# Designing a minibinder against a pentapeptide repeat-containing protein from Solirubrobacterales

Target sequence: MAVPARPATPVAPEDDAPVVTDRYAGQRFLGVSLVDTVLRDCDLANVDARRAHVTRLEVHRCRGTGAMLMGTRLRDVVVRDCRVDLATFAQVTMERVVFEDCVLRDSSFAGARLHSVAFVDCDLGSADFEGASCSRVELRGCRLEGVRGIEGLRGARLPWGDLLEHAPVLAAALGLGIIDEEQP

Starting minibinder: MKKKTFNLADKKYESDGKIIDSETKTFADGRPYYVDTYNVIDEDGKKYKIPVTYYEKNGKPKVVFSYLQEV

The two are predicted to dock like this:
Amino acid sequence: MAVPARPATPVAPEDDAPVVTDRYAGQRFLGVSLVDTVLRDCDLANVDARRAHVTRLEVHRCRGTGAMLMGTRLRDVVVRDCRVDLATFAQVTMERVVFEDCVLRDSSFAGARLHSVAFVDCDLGSADFEGASCSRVELRGCRLEGVRGIEGLRGARLPWGDLLEHAPVLAAALGLGIIDEEQP
Amino acid sequence: MKKKTFNLADKKYESDGKIIDSETKTFADGRPYYVDTYNVIDEDGKKYKIPVTYYEKNGKPKVVFSYLQEV
């Protein structure tokens, strides 16, 4: 029995990578190239980072509510302890990316190409995966209530206990109803 | 007097090369970094600003990123 391939660990930024703390809310990073950088305690709300090219980035304790990353290419990225709700990752390409302890509620991954991606202890409530594709994707400890486009997670893997916890979400995706035995 | 061309999101922005604002800031580890801002014009003559964030590495400037600001 072959052991399934797991997501690879992202390559870290170089040892002396700059660590930036600043306010960029609403700024336009359209088509930006970002390499070997750490963003820490930044305000990135509503930034326009469409069609960006990112390599070896760490993002810690940042606020990215409403960030626009449509068409961005992310390679070797760690996003930890961030609020990235209402963001759009539509048609993003990801390779070796980890989201850990993040709030990703109401975010869109529509049409995203996810290769070697881990979501660890993330709130993905009401996130949209319509048309996404997954290869070597894992979700561990994530909240998935209200997730849309669940077929876009085809090929993703969850721990057994997580799978049981989210059985209603999976049932709904198959068109299965749930009998409400508790309602008067 | 050297003109500069910036390429952002498949568009070109031209500058006369003059730095109109310069800030010195500090990375978390104490190293200084700089934000030099340029006036630029797109293909249609519309004006913007581009702040360029960079620091000194091995005696040479290394750009971290740049972005577009509405004026």

All structures and binding effects described here are computed predictions, and none has been measured.

## Strand and loop contacts

Q: What happens when the binder's Arg31 changes to Asn, Tyr55 to Leu and Glu70 to Ser?

A: This variant is expected to be a weaker binder than the starting design, which remains the baseline. In that design, Arg31 hydrogen-bonds to the backbone of target Asp16 and Ala17, Tyr55 rests against target Pro18, and Glu70 forms a salt bridge with target Arg28. Shorter side chains may fall short of these partners, but the variant cannot be placed reliably on the target.

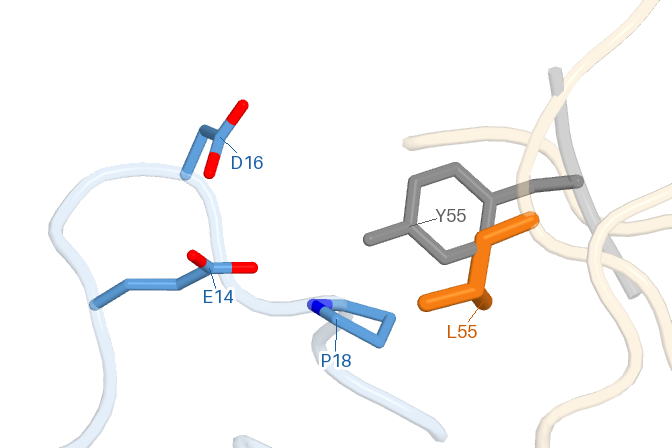
Tyr55 to Leu, overlaid on the earlier pose near target Glu14, Asp16 and Pro18, with the old side chain gray, the new one orange and target residues blue. These views use one predicted model apiece and draw its polar contacts as dashes; the text follows the consensus of the predictions, so the two can differ.

Q: What about Ala9 to Phe, Phe27 to Met and Tyr67 to His?

A: A stronger binder is expected, and this becomes the baseline. Phe9, in a loop, keeps alanine's contact with target Leu30 and also reaches Arg51. Met27 still touches target Pro18 and Val19 but gives up Val20, which binder Tyr33 now covers. His67 retains target Gln27 and Phe29, adding contact with Tyr24 and a hydrogen bond to Gln27. Broader coverage may explain the gain, though no single change can take the credit.

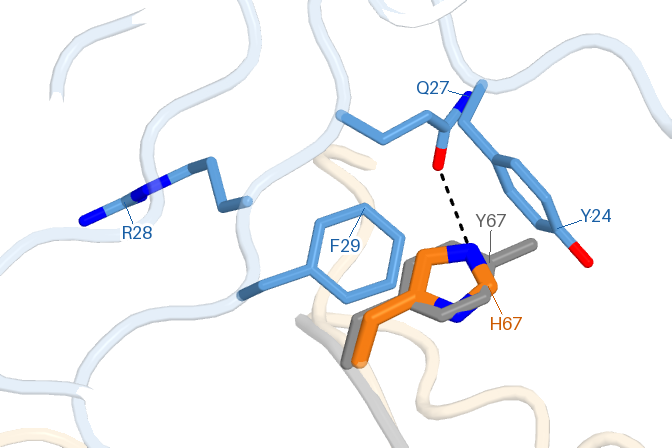
Tyr67 to His beside target Tyr24, Gln27, Arg28 and Phe29.

Q: How do Leu8 to Phe, Arg31 to Glu and Tyr33 to Arg fare?

A: The variant is expected to be a much weaker binder. In the baseline, Leu8 only grazes target Leu30 and Val32, while Tyr33 lies against target Val20 and hydrogen-bonds to the Thr21 backbone. No dependable pose emerges, but the chemistry suggests two problems: Arg33 brings charge to a nonpolar contact, and Glu31 replaces a hydrogen-bond donor with a negative charge near target Asp16.

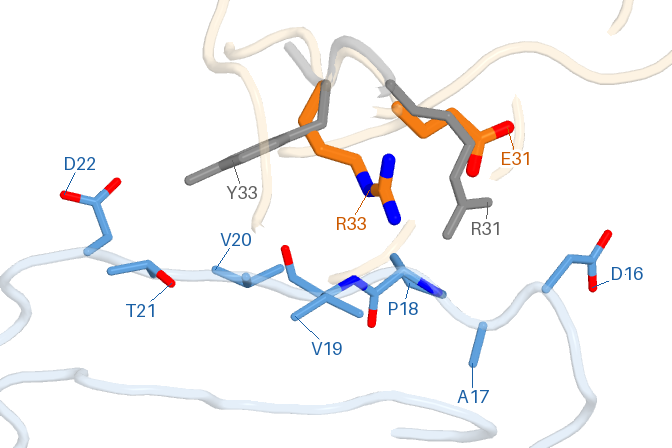
Tyr33 to Arg and Arg31 to Glu, overlaid on the earlier pose along target Asp16 through Asp22.

Q: What if Arg31 to Asn and Tyr55 to Leu are combined with Phe65 to Val?

A: Here too, a much weaker binder is expected. The baseline's Phe65 sits on a strand and fits against a hydrophobic patch of target Tyr24, Phe29 and Leu34. Valine is nonpolar but may be too short to fill that space. With the binding position uncertain and two other contacts altered, its share of the loss is unknown.

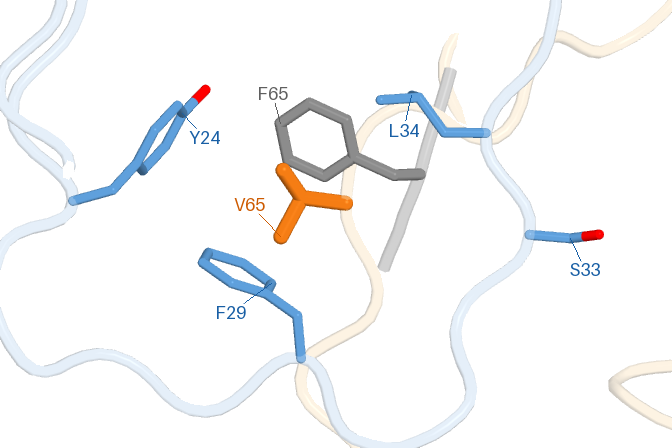
Phe65 to Val beside target Tyr24, Phe29 and Leu34.

Q: What follows from Phe9 to Ala, Arg31 to Asn and Gln69 to Glu?

A: The result is expected to be a weaker binder. Alanine removes the ring that reached target Arg51, and glutamate lacks the amide with which Gln69 hydrogen-bonded to target Gln27. Arg31 is shortened as well. Any of these could matter, and the model offers no reliable arrangement to tell them apart.

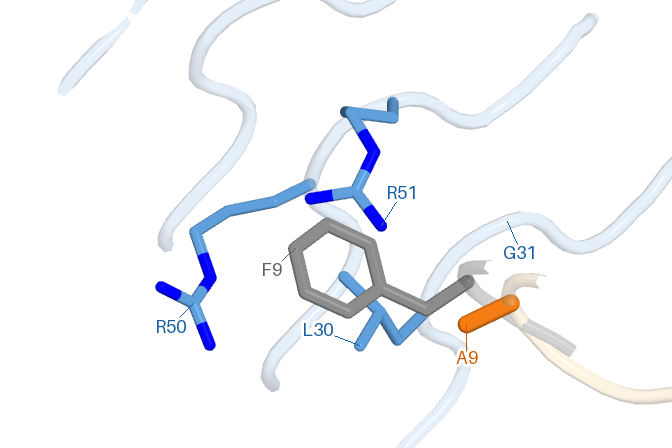
Phe9 to Ala near target Leu30, Gly31 and Arg51.

## Around target Pro18

Q: What does Met27 to Trp do alone?

A: It is expected to make a much weaker binder. Met27 lies on a strand, against target Pro18 and Val19. Phenylalanine also fitted here, so an aromatic ring is not ruled out, but tryptophan's double ring may be too bulky. That remains an inference, since the variant has no trustworthy pose.

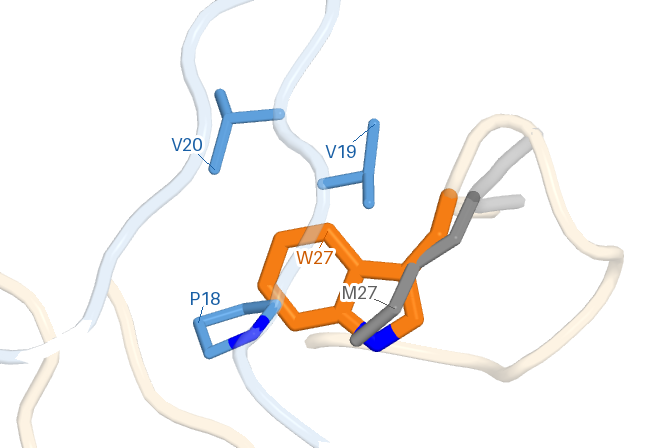
Met27 to Trp beside target Pro18, Val19 and Val20.

Q: And Tyr55 to Trp?

A: This variant is also expected to be a much weaker binder. Tyr55 reaches target Pro18 from another strand, and aromatic rings often pack well on proline. Tryptophan's placement is unresolved, but this result and the leucine variants suggest that the site prefers tyrosine's particular shape or its hydroxyl.

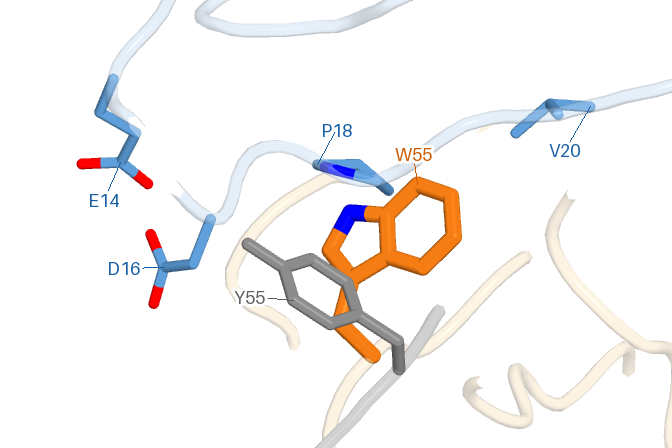
Tyr55 to Trp, overlaid on the earlier pose near target Asp16, Pro18 and Val20.

## The acidic loop and the hydrophobic patch

Q: How does the design respond to Phe9 to Tyr, Lys25 to Asp and Arg31 to Phe?

A: The expectation is a much weaker binder. Lys25 formed a salt bridge with target Asp22, which an aspartate would probably repel. Phe31 cannot donate arginine's side-chain hydrogen bonds, and Tyr9 adds a hydroxyl to the ring touching target Leu30 and Arg51. The variant finds no clear position, leaving these effects unseparated.

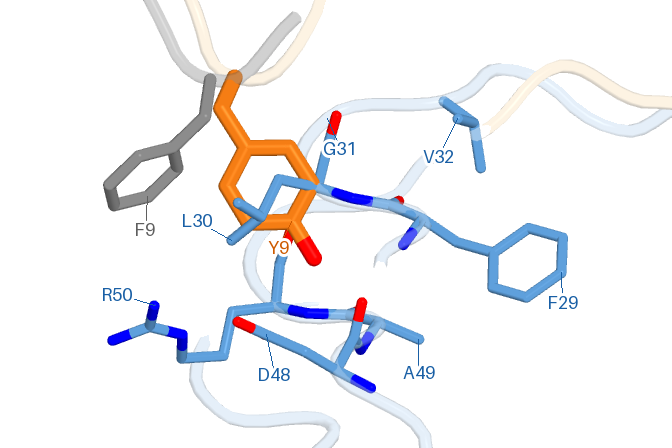
Phe9 to Tyr, overlaid on the earlier pose near target Leu30, Gly31 and Val32.

Q: What about Arg31 to Tyr, Phe65 to Val and Glu70 to Ala?

A: Together they are expected to give a much weaker binder. They remove the positive charge near target Asp16, shrink the side chain on the hydrophobic patch and eliminate the partner of target Arg28. Each loss is a plausible cause, although the modelled complex is too uncertain to show new contacts.

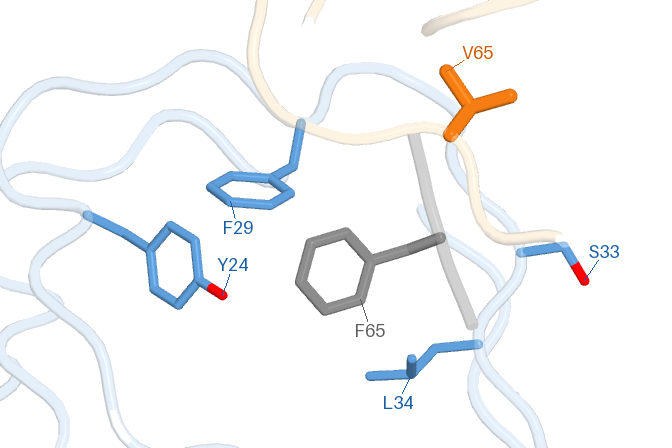
Phe65 to Val, overlaid on the earlier pose near target Tyr24, Phe29 and Leu34.

Q: What happens with Phe65 to Met and His67 to Tyr?

A: This variant is expected to be a much stronger binder and becomes the baseline. Met65 keeps target Leu34 and trades Tyr24 and Phe29 for Val32. The restored Tyr67 leaves target Tyr24 and Gln27 to lie against Phe29 and Val32. Methionine, longer than valine and more flexible than phenylalanine, may let the pair settle better, though neither change is tested alone.

Elsewhere, binder Tyr55 gains a hydrogen bond to target Asp16, and both it and Lys57 now pack against that residue. Binder Arg31 and Tyr33 lose their bonds to the backbone of target Ala17 and Thr21, respectively, suggesting a shift across the interface.

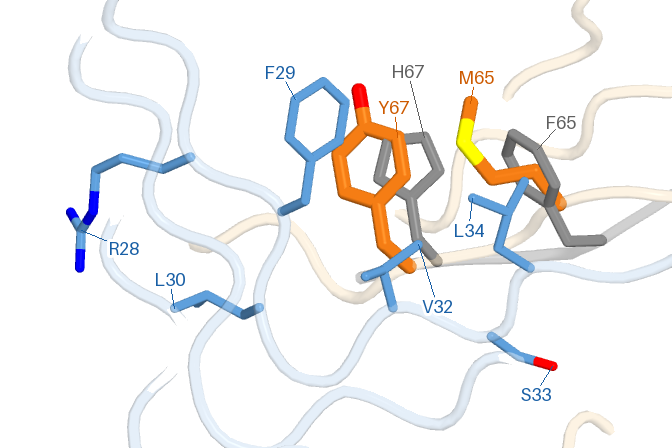
His67 to Tyr and Phe65 to Met near target Phe29, Val32 and Leu34, with the old binder overlaid on the new pose.

Q: What is the effect of Tyr67 to Ala?

A: A much weaker binder is expected. Alanine still touches target Phe29 and Val32, but a methyl group covers far less surface than a ring. The salt bridge between binder Glu70 and target Arg28 also disappears, so tyrosine may help hold this binder loop in position.

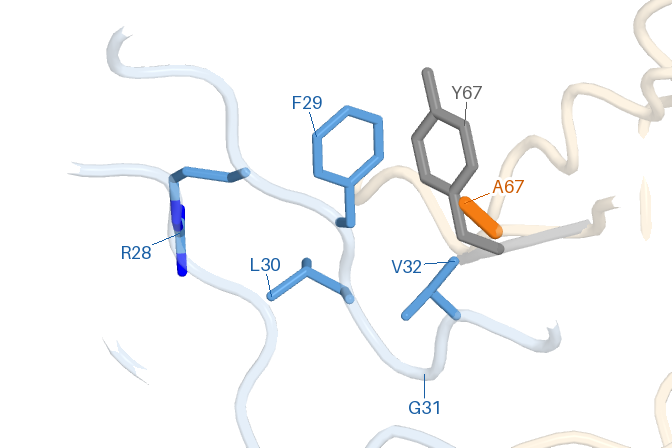
Tyr67 to Ala beside target Arg28, Phe29 and Val32.

Q: What about Arg31 to Trp by itself?

A: On its own, it is expected to produce a much weaker binder. Arg31 hydrogen-bonds to the backbone of target Asp16, whereas tryptophan makes no lasting contact with the target. Together with the asparagine, glutamate, phenylalanine and tyrosine variants, this suggests that the acidic loop prefers a long, positively charged donor.

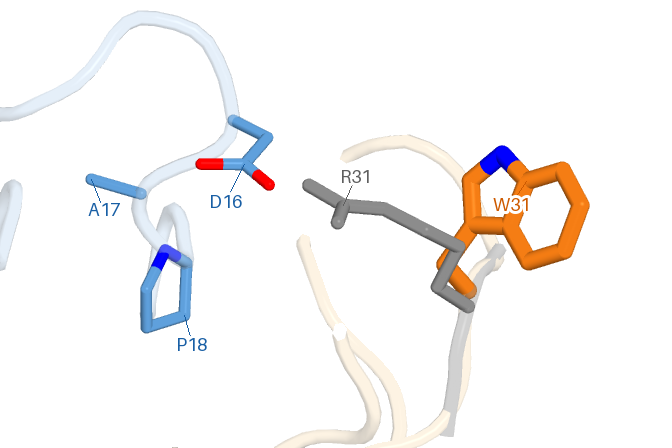
Arg31 to Trp near target Asp16, Ala17 and Pro18.

## Backbone pairing with the target

Q: How do Met27 to Tyr, Val64 to Ile and Ser66 to Lys compare with the baseline?

A: They are expected to yield a much weaker binder. Ile64 and Lys66 preserve the backbone hydrogen bonds to target Val35 and Ser33, and Lys66 adds packing against Ser33. Tyr27 keeps target Pro18 and reaches Val20. However, binder Tyr33 loses Val20, and Tyr55 loses both its hydrogen bond and its packing with target Asp16. The larger side chains may displace useful neighbors, but which is responsible is unclear.

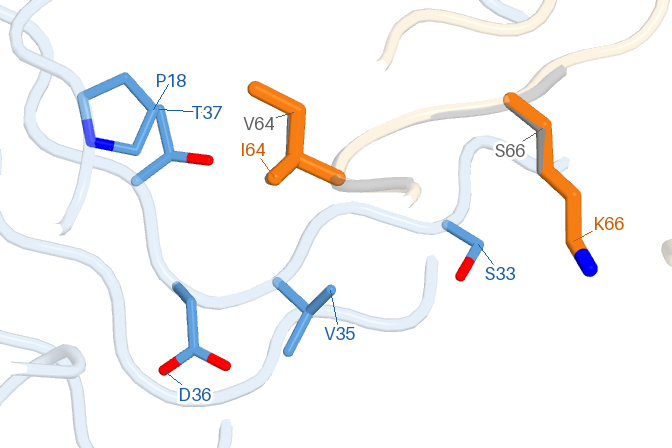
Val64 to Ile and Ser66 to Lys near target Pro18, Ser33 and Val35.

Q: What does Ala28 to Pro do?

A: With proline, the design is expected to be a much weaker binder. Ala28, in a binder loop, touches target Val19 and shares a backbone hydrogen bond with it. Proline keeps the contact but loses the bond, probably because it has no backbone NH. New hydrogen bonds from binder Arg31 to target Ala17 and from Tyr67 to target Gln27 apparently do not compensate.

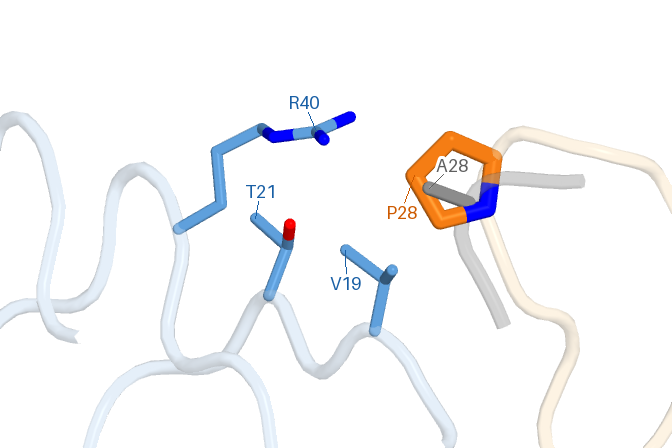
Ala28 to Pro beside target Val19 and Thr21.

Q: What does Ala28 to Asn do?

A: This variant is expected to be a stronger binder and becomes the baseline. Asn28 keeps both the packing and the backbone bond with target Val19. It also touches target Val20 and hydrogen-bonds to the backbone and side chain of Thr21. Its small amide appears to add polar contacts while preserving the pairing that proline broke.

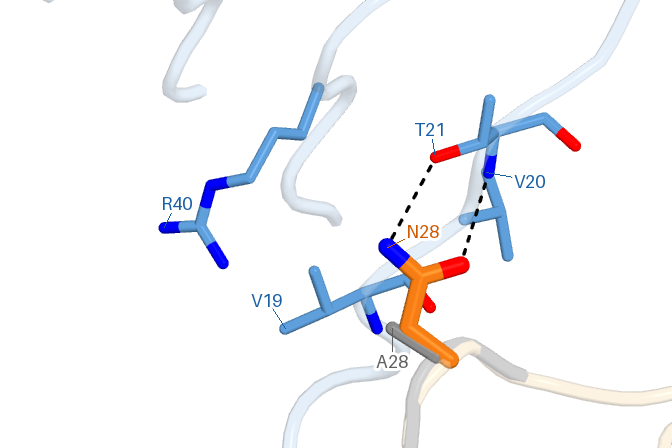
Ala28 to Asn beside target Val19, Val20 and Thr21.

## The overall interface

The best design carries Ala9 to Phe, Phe27 to Met, Ala28 to Asn and Phe65 to Met. It has a confidently modelled interface and is expected to be a much stronger binder than the starting design.

Final sequence: MKKKTFNLFDKKYESDGKIIDSETKTMNDGRPYYVDTYNVIDEDGKKYKIPVTYYEKNGKPKVVMSYLQEV

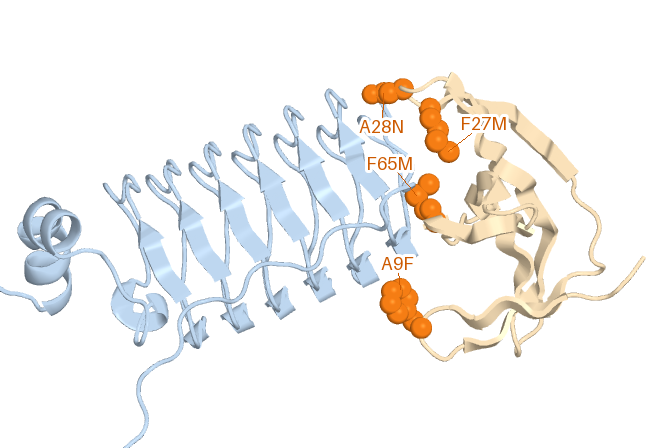
The whole final complex, with the target pale blue, the binder pale orange and side chains that differ from the start as orange spheres.

Along the target's acidic loop, the predictions favor Arg31 and Tyr55 as hydrogen-bond partners for Asp16, with Met27 and Val64 against Pro18 and Tyr33 against Val20. Position 28 does best with a free backbone NH and a small amide that reaches target Thr21. Binder Lys25, Lys57 and Lys62 complement the target's acidic residues, and Glu70 pairs with target Arg28, though none is tested alone.

On the target's Phe29, Val32 and Leu34 patch, the predictions favor flexible Met65 together with aromatic Tyr67. Backbone bonds from binder positions 64, 66 and 68 hold this edge, while Phe9 reaches target Arg51.

The predictions argue against tryptophan at 27, 31 or 55, proline at 28 and alanine at 67. Less certainly, since these changes came in groups, they discourage valine at 65 and negative charges facing the acidic loop.